# Edits to a minibinder against a yeast aminotransferase domain

The target is the SIS domain of a putative glutamine--fructose-6-phosphate aminotransferase from Saccharomyces cerevisiae. Its site combines a largely nonpolar helical surface, an exposed strand edge and nearby loops. The binder has 93 residues. All structures and binding effects here are computed, and none has been measured.

Target sequence: WLTELRRAKRIIMIASKASFHSCLAARPIFEELMEVPVNVELALDFVDRNCCIFRNDVCIFVSRSGETTDTINALNYCIKKEAVTIGVVNCSGSSISRFTHCGVHTNTGPEKGIATTKSYTSQYIALVMIALWMSEDLVS

Starting binder: MRSRLRVGDEEYEAEGRDERELAAALAAYLLERPELYRAALARGDIRLGGVRFMMHIPPPENLRPDNPPSPRELERAQAIYDALVADQARYAN

Structure prediction before any mutation:
């Protein structure tokens, strides 16, 4: 199963607002390491288009709060399509953290709302680490 | 702009003129040591300044808050959970 995850045929990053920019920045890293198509989608547009989603797609949801409604709607859509879902959130108790198949938390403990600058860098680094984790044992 | 990345017992201080350059320097460092950082991520042993990075694998039954997952959704989530837990165990030592 993990081998199937690491050999995803497409990666879709889904976010809103500032988190969308972190996804855009991380896209080249995922493209290089995974060697598959990588799409970056605004959560609202993604659901509105009824995008075709396949079982071997990996959908990554990036949300600082983990409670962004449009992103949660996209998450539920992807789960119904049997895609694998990964969350990148700052809040460990959030909806996106709880309802994805797995994820990376960028948690500073009980005090939340670290400056936006730290949010971009933390999200970007979390995405890079996910790409490194997913590309383990891939032979080009 | 400066930030300190700790990965297990290793520490790297990155610097950049802005947040984009800082993030790129951190990424370049991580990309040079992929095996070390993969293991440290699985163990939750990575810090960027005061921010700790934790891998999280929620219980499969939590897939939706207000409705239980369908049997098919649960079966798939359970398979993913089992595989991820087994992968984390590879780095437990």
């Amino acid at each position: 199963w993990l081998t199937e995850l690491r050999r995803a045929k497409r990666i879709i990053m889904i976010a809103s607002k500032a988190s969308f920019h972190s996804c855009l920045a991380a896209r080249p890293i995922f493209e290089e390491l995974m060697e598959v198509p990588v799409n970056v989608e605004l959560a609202l547009d993604f659901v509105d288009r009824n995008c075709c989603i396949f079982r071997n797609d990996v959908c990554i949801f990036v949300s600082r709060s983990g409670e962004t409604t449009d992103t949660i709607n996209a998450l539920n859509y992807c789960i119904k399509k049997e895609a694998v879902t990964i969350g990148v959130v700052n809040c460990s108790g959030s909806s996106i953290s709880r309802f994805t198949h797995c994820g990376v938390h960028t948690n500073t403990g009980p005090e939340k709302g670290i400056a936006t600058t730290k949010s971009y860098t933390s999200q970007y680094i979390a995405l890079v680490m996910i790409a490194l984790w997913m590309s383990e044992d891939l032979v080009s | 702009m400066r930030s300190r990345l700790r990965v297990g017992d290793e520490e790297y201080e990155a610097e950049g003129r802005d947040e984009r350059e800082l993030a790129a320097a951190l990424a370049a460092y991580l990309l040079e040591r992929p095996e070390l950082y993969r293991a440290a991520l699985a163990r939750g042993d990575i810090r960027l300044g005061g921010v700790r990075f934790m891998m999280h694998i929620p219980p499969p039954e939590n897939l939706r808050p207000d409705n239980p997952p369908s049997p098919r959704e649960l079966e798939r989530a359970q398979a993913i959970y089992d595989a991820l837990v087994a992968d984390q165990a590879r780095y437990a030592n």

Each mutant is compared with the working design, the best so far. Residues belong to the binder unless marked as the target's.

## E19->G

What happens when helix 1 trades a glutamate for glycine?

Prediction: Affinity holds steady. E19 hydrogen-bonds to target T121 and rests against target Y120, whereas glycine only grazes them. These polar bonds may be worth little more than bonds to water.

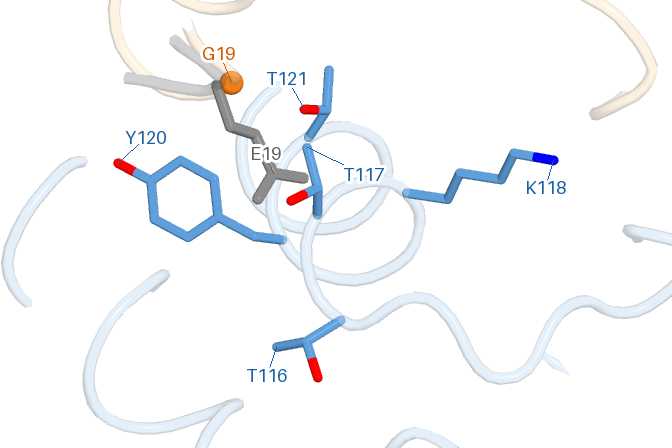
E19->G, with the old side chain gray, the new residue orange and target T117, Y120 and T121 blue. Only one of the repeated predictions is pictured each time, with dashes for its possible hydrogen bonds; only those that persist from model to model count as bonds in the text.

## L31->A

How does alanine compare with this helix 1 leucine?

Prediction: Binding is about the same. L31 leans on target L132, which alanine scarcely reaches, so this hydrophobic contact appears dispensable.

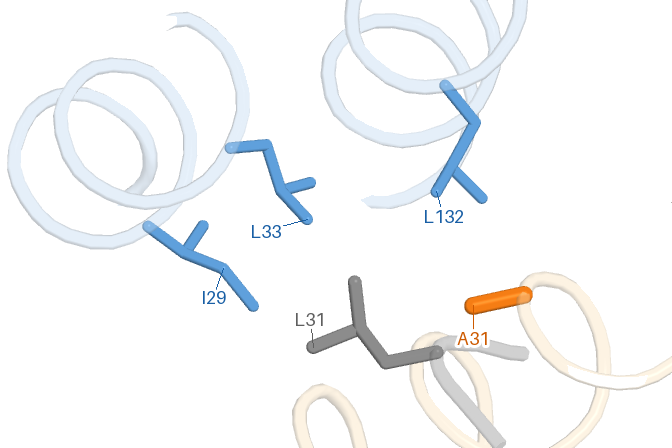
L31->A beside target I29, L33 and L132.

## L31->I

What about isoleucine at the same position?

Prediction: Affinity again stays level. Isoleucine keeps target L132 and adds target I29. Since neither less nor more contact matters, position 31 seems tolerant.

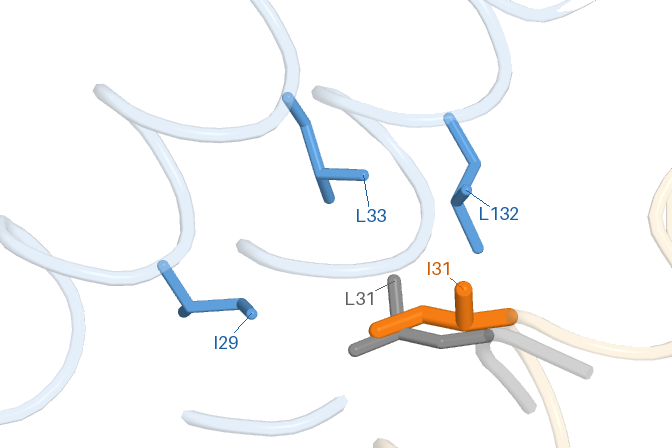
L31->I beside target I29, L33 and L132.

## P58->T

What does threonine do in place of the loop proline after strand 4?

Prediction: The edit is predicted to boost binding, and it enters the working design. Proline lies against target R98 and H101. Threonine keeps the latter contact and hydrogen-bonds to the backbone of target T100, while its own backbone bonds with that of target H101.

Proline has neither a backbone NH nor a hydroxyl. Threonine supplies both, which probably extends the pairing between strand 4 and the target's strand edge.

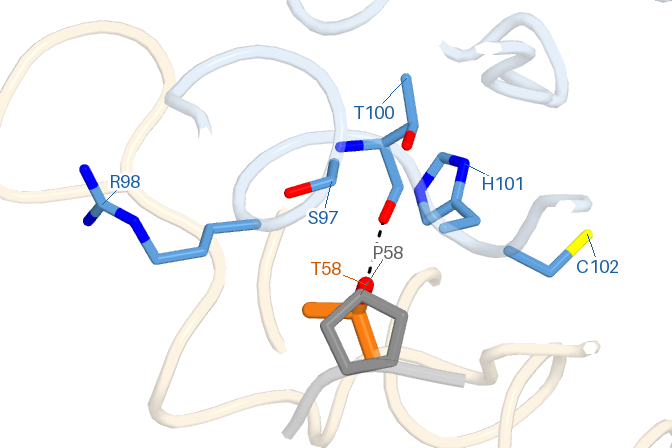
P58->T with target R98, T100 and H101.

## R90->V

Does valine in place of arginine late in helix 3 matter?

Prediction: Binding hardly changes. In this comparison neither side chain holds a lasting contact with the target, which may explain the indifference.

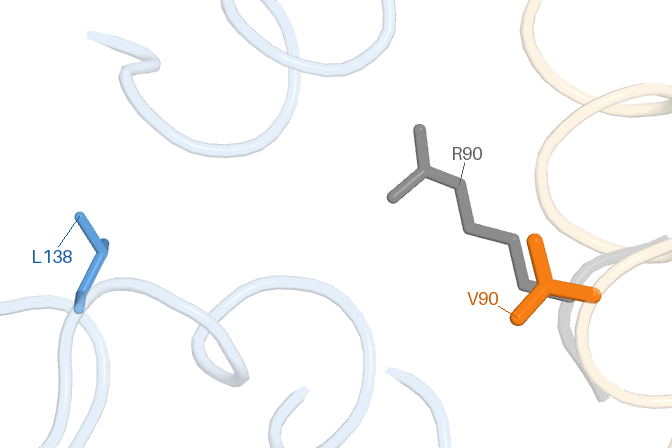
R90->V with target L138.

## M54->R

How does strand 4 respond to arginine in place of methionine?

Prediction: Affinity is essentially unchanged. Both residues make the same main-chain hydrogen bond with target H105, an interaction that needs neither side chain.

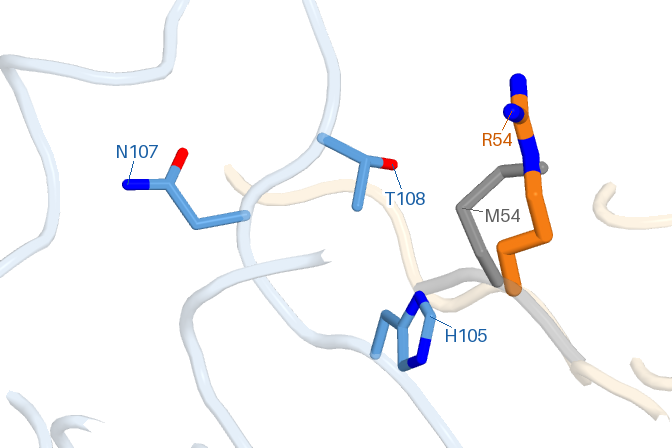
M54->R near target H105, N107 and T108.

## R76->Q

What if this helix 3 arginine becomes a neutral glutamine?

Prediction: The mutant roughly matches the working design. R76 hydrogen-bonds to the backbones of target R55 and E82, and glutamine keeps only the second bond. Removing a positive charge beside target R55 may offset the loss.

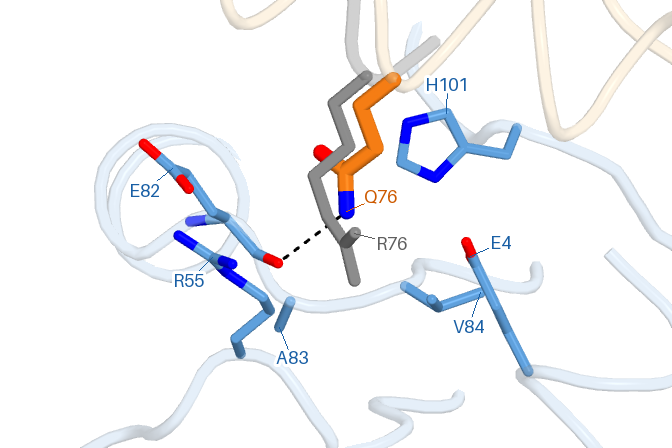
R76->Q near target R55 and E82.

## A23->D

What follows when a helix 1 alanine becomes aspartate?

Prediction: Affinity stays about where it was. Aspartate retains alanine's contacts with target T121 and Y124 and adds a hydrogen bond to the threonine. The cost of stripping water from its charge may cancel that gain.

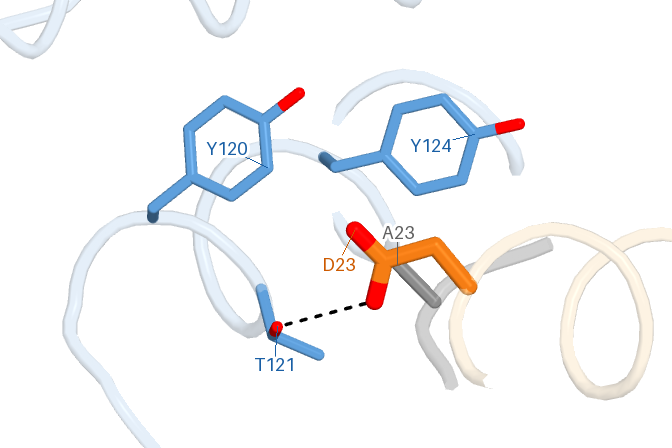
A23->D with target Y120, T121 and Y124.

## R20->Y

How does tyrosine fare in place of arginine in helix 1?

Prediction: Binding remains similar. Either side chain lies against target Y120, and an aromatic partner seems to offer no advantage over arginine's long stem.

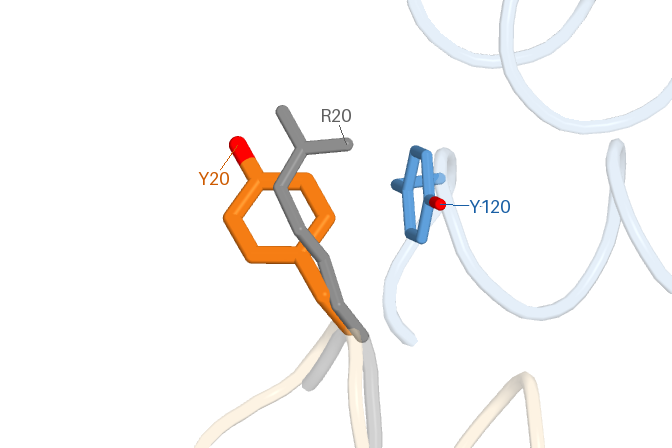
R20->Y beside target Y120.

## R72->I

What happens when isoleucine replaces this helix 3 arginine?

Prediction: Predicted affinity falls, so R72 stays. Although close to the positive target R55, arginine forms a salt bridge with target E82, which isoleucine hardly reaches. The binder also shifts, and the distant E19 loses its hydrogen bond to target T121 while gaining others. The salt bridge probably helps hold the binder in position.

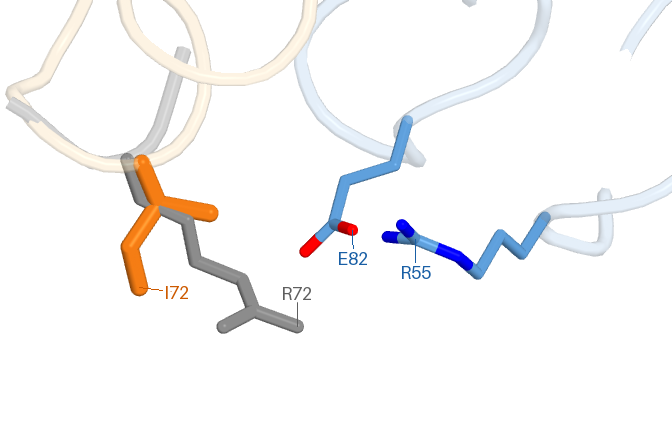
R72->I with target R55 and E82.

## H56->E

What is the effect of glutamate in place of histidine on strand 4?

Prediction: Affinity barely moves. The backbone bond to target G103 and the contact with target H105 both survive. A new hydrogen bond to target S92 brings no evident benefit.

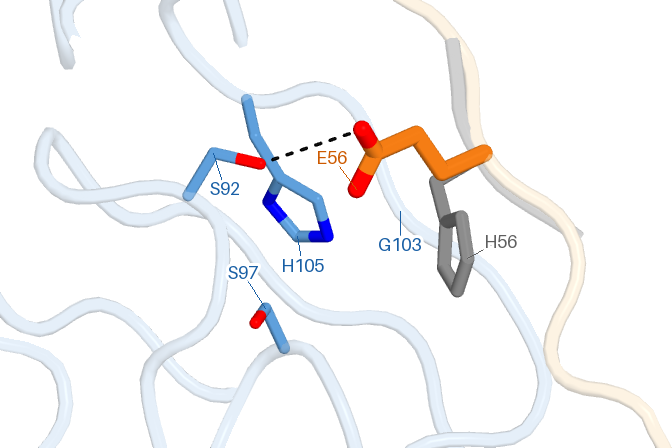
H56->E near target S92, G103 and H105.

## A23->V

How does the bulkier valine compare with alanine in helix 1?

Prediction: The two bind about equally. Valine adds target Y120 to alanine's partners, target T121 and Y124. As with aspartate, there seems to be room for a larger side chain but little reward.

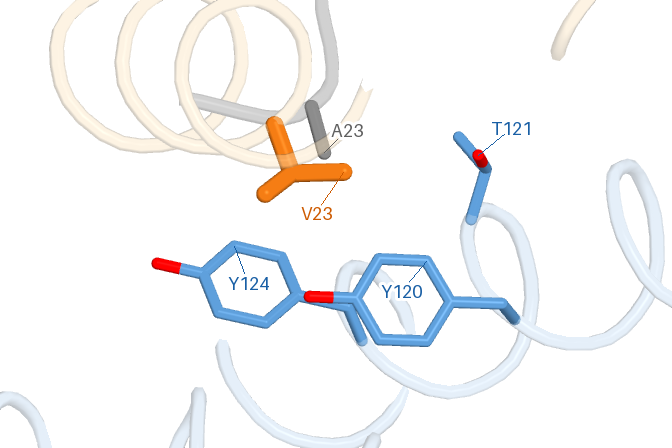
A23->V with target Y120, T121 and Y124.

## L30->V

What comes of shortening this helix 1 leucine to valine?

Prediction: Predicted affinity rises, and V30 joins T58 in the working design. Leucine touches target I125, whereas valine meets target M129, a turn further along the same helix. Nearby, R38 gains contact with target L132, while Y37 loses that contact and a hydrogen bond to the backbone of target M129. The shorter side chain may let the helices settle together better, though the contacts alone do not establish this.

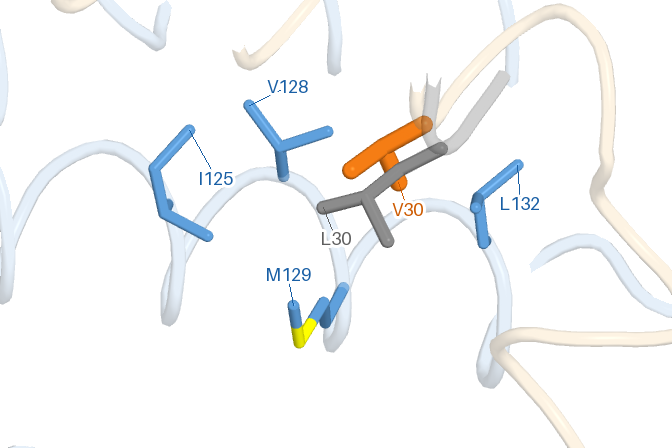
L30->V beside target I125, V128, M129 and L132.

## R64->G

What if a loop arginine gives way to glycine?

Prediction: Binding is little affected. Arginine's contact with target F99 is replaced by a backbone hydrogen bond to the same residue, plausibly an even trade.

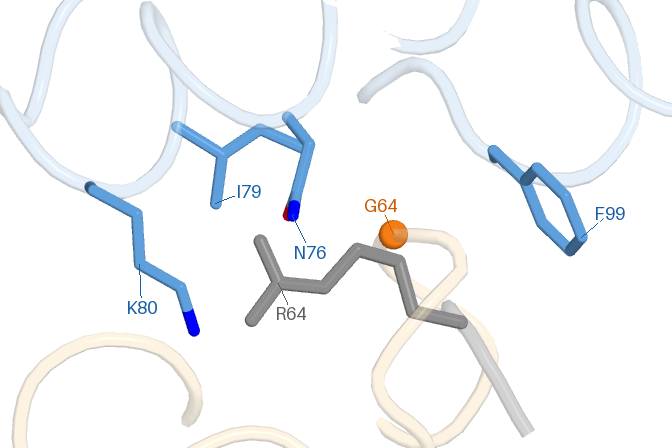
R64->G near target I79, K80 and F99.

## H56->P

How does strand 4 respond to proline in place of histidine?

Prediction: Affinity remains comparable. Proline often disrupts strands, yet here the backbone bond to target G103 and the contact with target H105 persist. Together with the glutamate mutant, this suggests that backbone placement matters more here than side-chain identity.

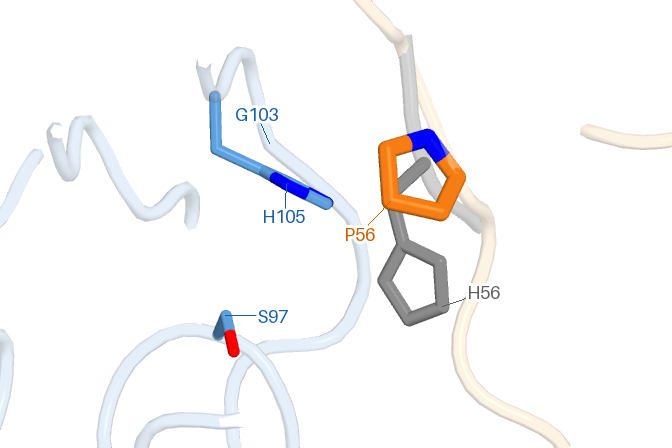
H56->P near target S97, G103 and H105.

## Y37->V

What does valine do in place of tyrosine in helix 2?

Prediction: This edit is predicted to boost binding slightly, and it is kept. Tyrosine touches target M129, while valine reaches both target M129 and L132. A compact nonpolar group may fit this patch better. H56 also gains contacts with target S97 and C102, so the small benefit may not be wholly local.

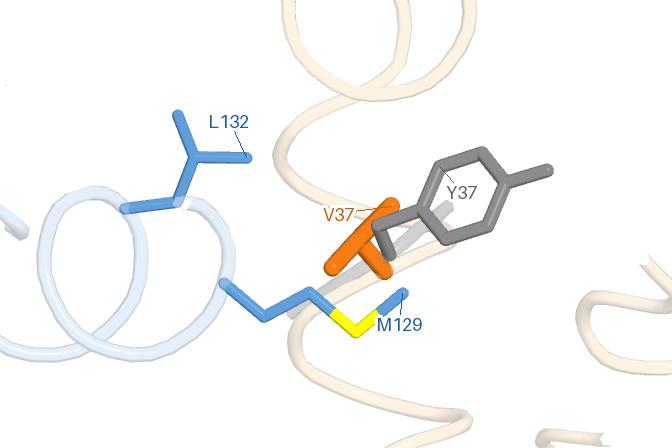
Y37->V beside target M129 and L132.

## R64->G alongside V37

How does the loop glycine fare now that V37 is present?

Prediction: Affinity is once more level, and R64 stays. Arginine now has no persistent target contact, and glycine again bonds to the backbone of target F99. Both times, L63 loses contact with that phenylalanine, which may offset the new bond.

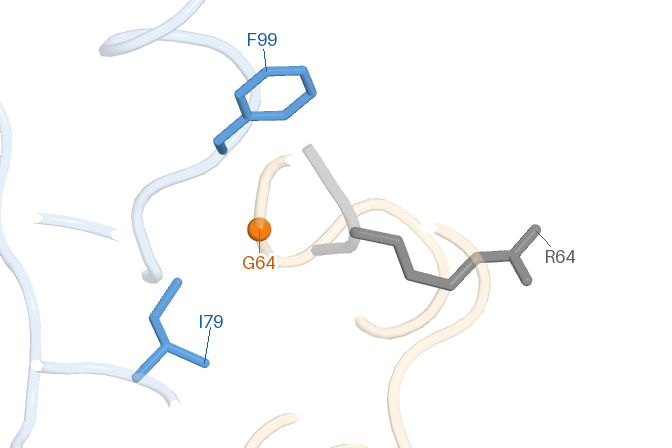
R64->G near target I79 and F99.

## The design with P58->T, L30->V and Y37->V

The best design of the series carries these three edits, and its predicted binding is far stronger than that of the start.

Final binder: MRSRLRVGDEEYEAEGRDERELAAALAAYVLERPELVRAALARGDIRLGGVRFMMHITPPENLRPDNPPSPRELERAQAIYDALVADQARYAN

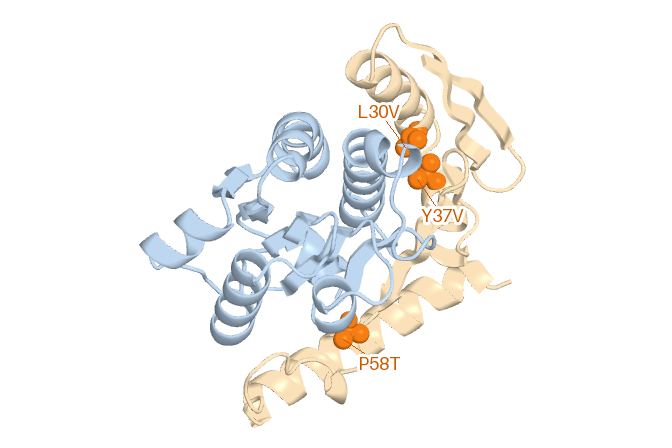
The final complex, with the target pale blue, the binder pale orange and the side chains from P58->T, L30->V and Y37->V as orange spheres.

## What does this target want from a binder?

The predictions favor backbone pairing along the target's strand edge, where R52, M54, H56 and T58 bond to target N107, H105, G103 and H101, respectively. Positions 54 and 56 tolerate the replacements tried. Position 58 does better with threonine, a hydrogen-bond donor, than with proline.

Against the helical surface, they favor compact nonpolar side chains at positions 30 and 37, beside target M129. The aromatic F53 spans strand and helix, touching target V104, I125 and M129 among others, though no mutant tests it. In helix 3, they favor arginine at position 72, opposite target E82.

The main things to avoid are losing that salt bridge and restoring P58 or L30, with a smaller predicted penalty for Y37. Extra contacts at positions 23, 31 and 56 bring no clear predicted gain.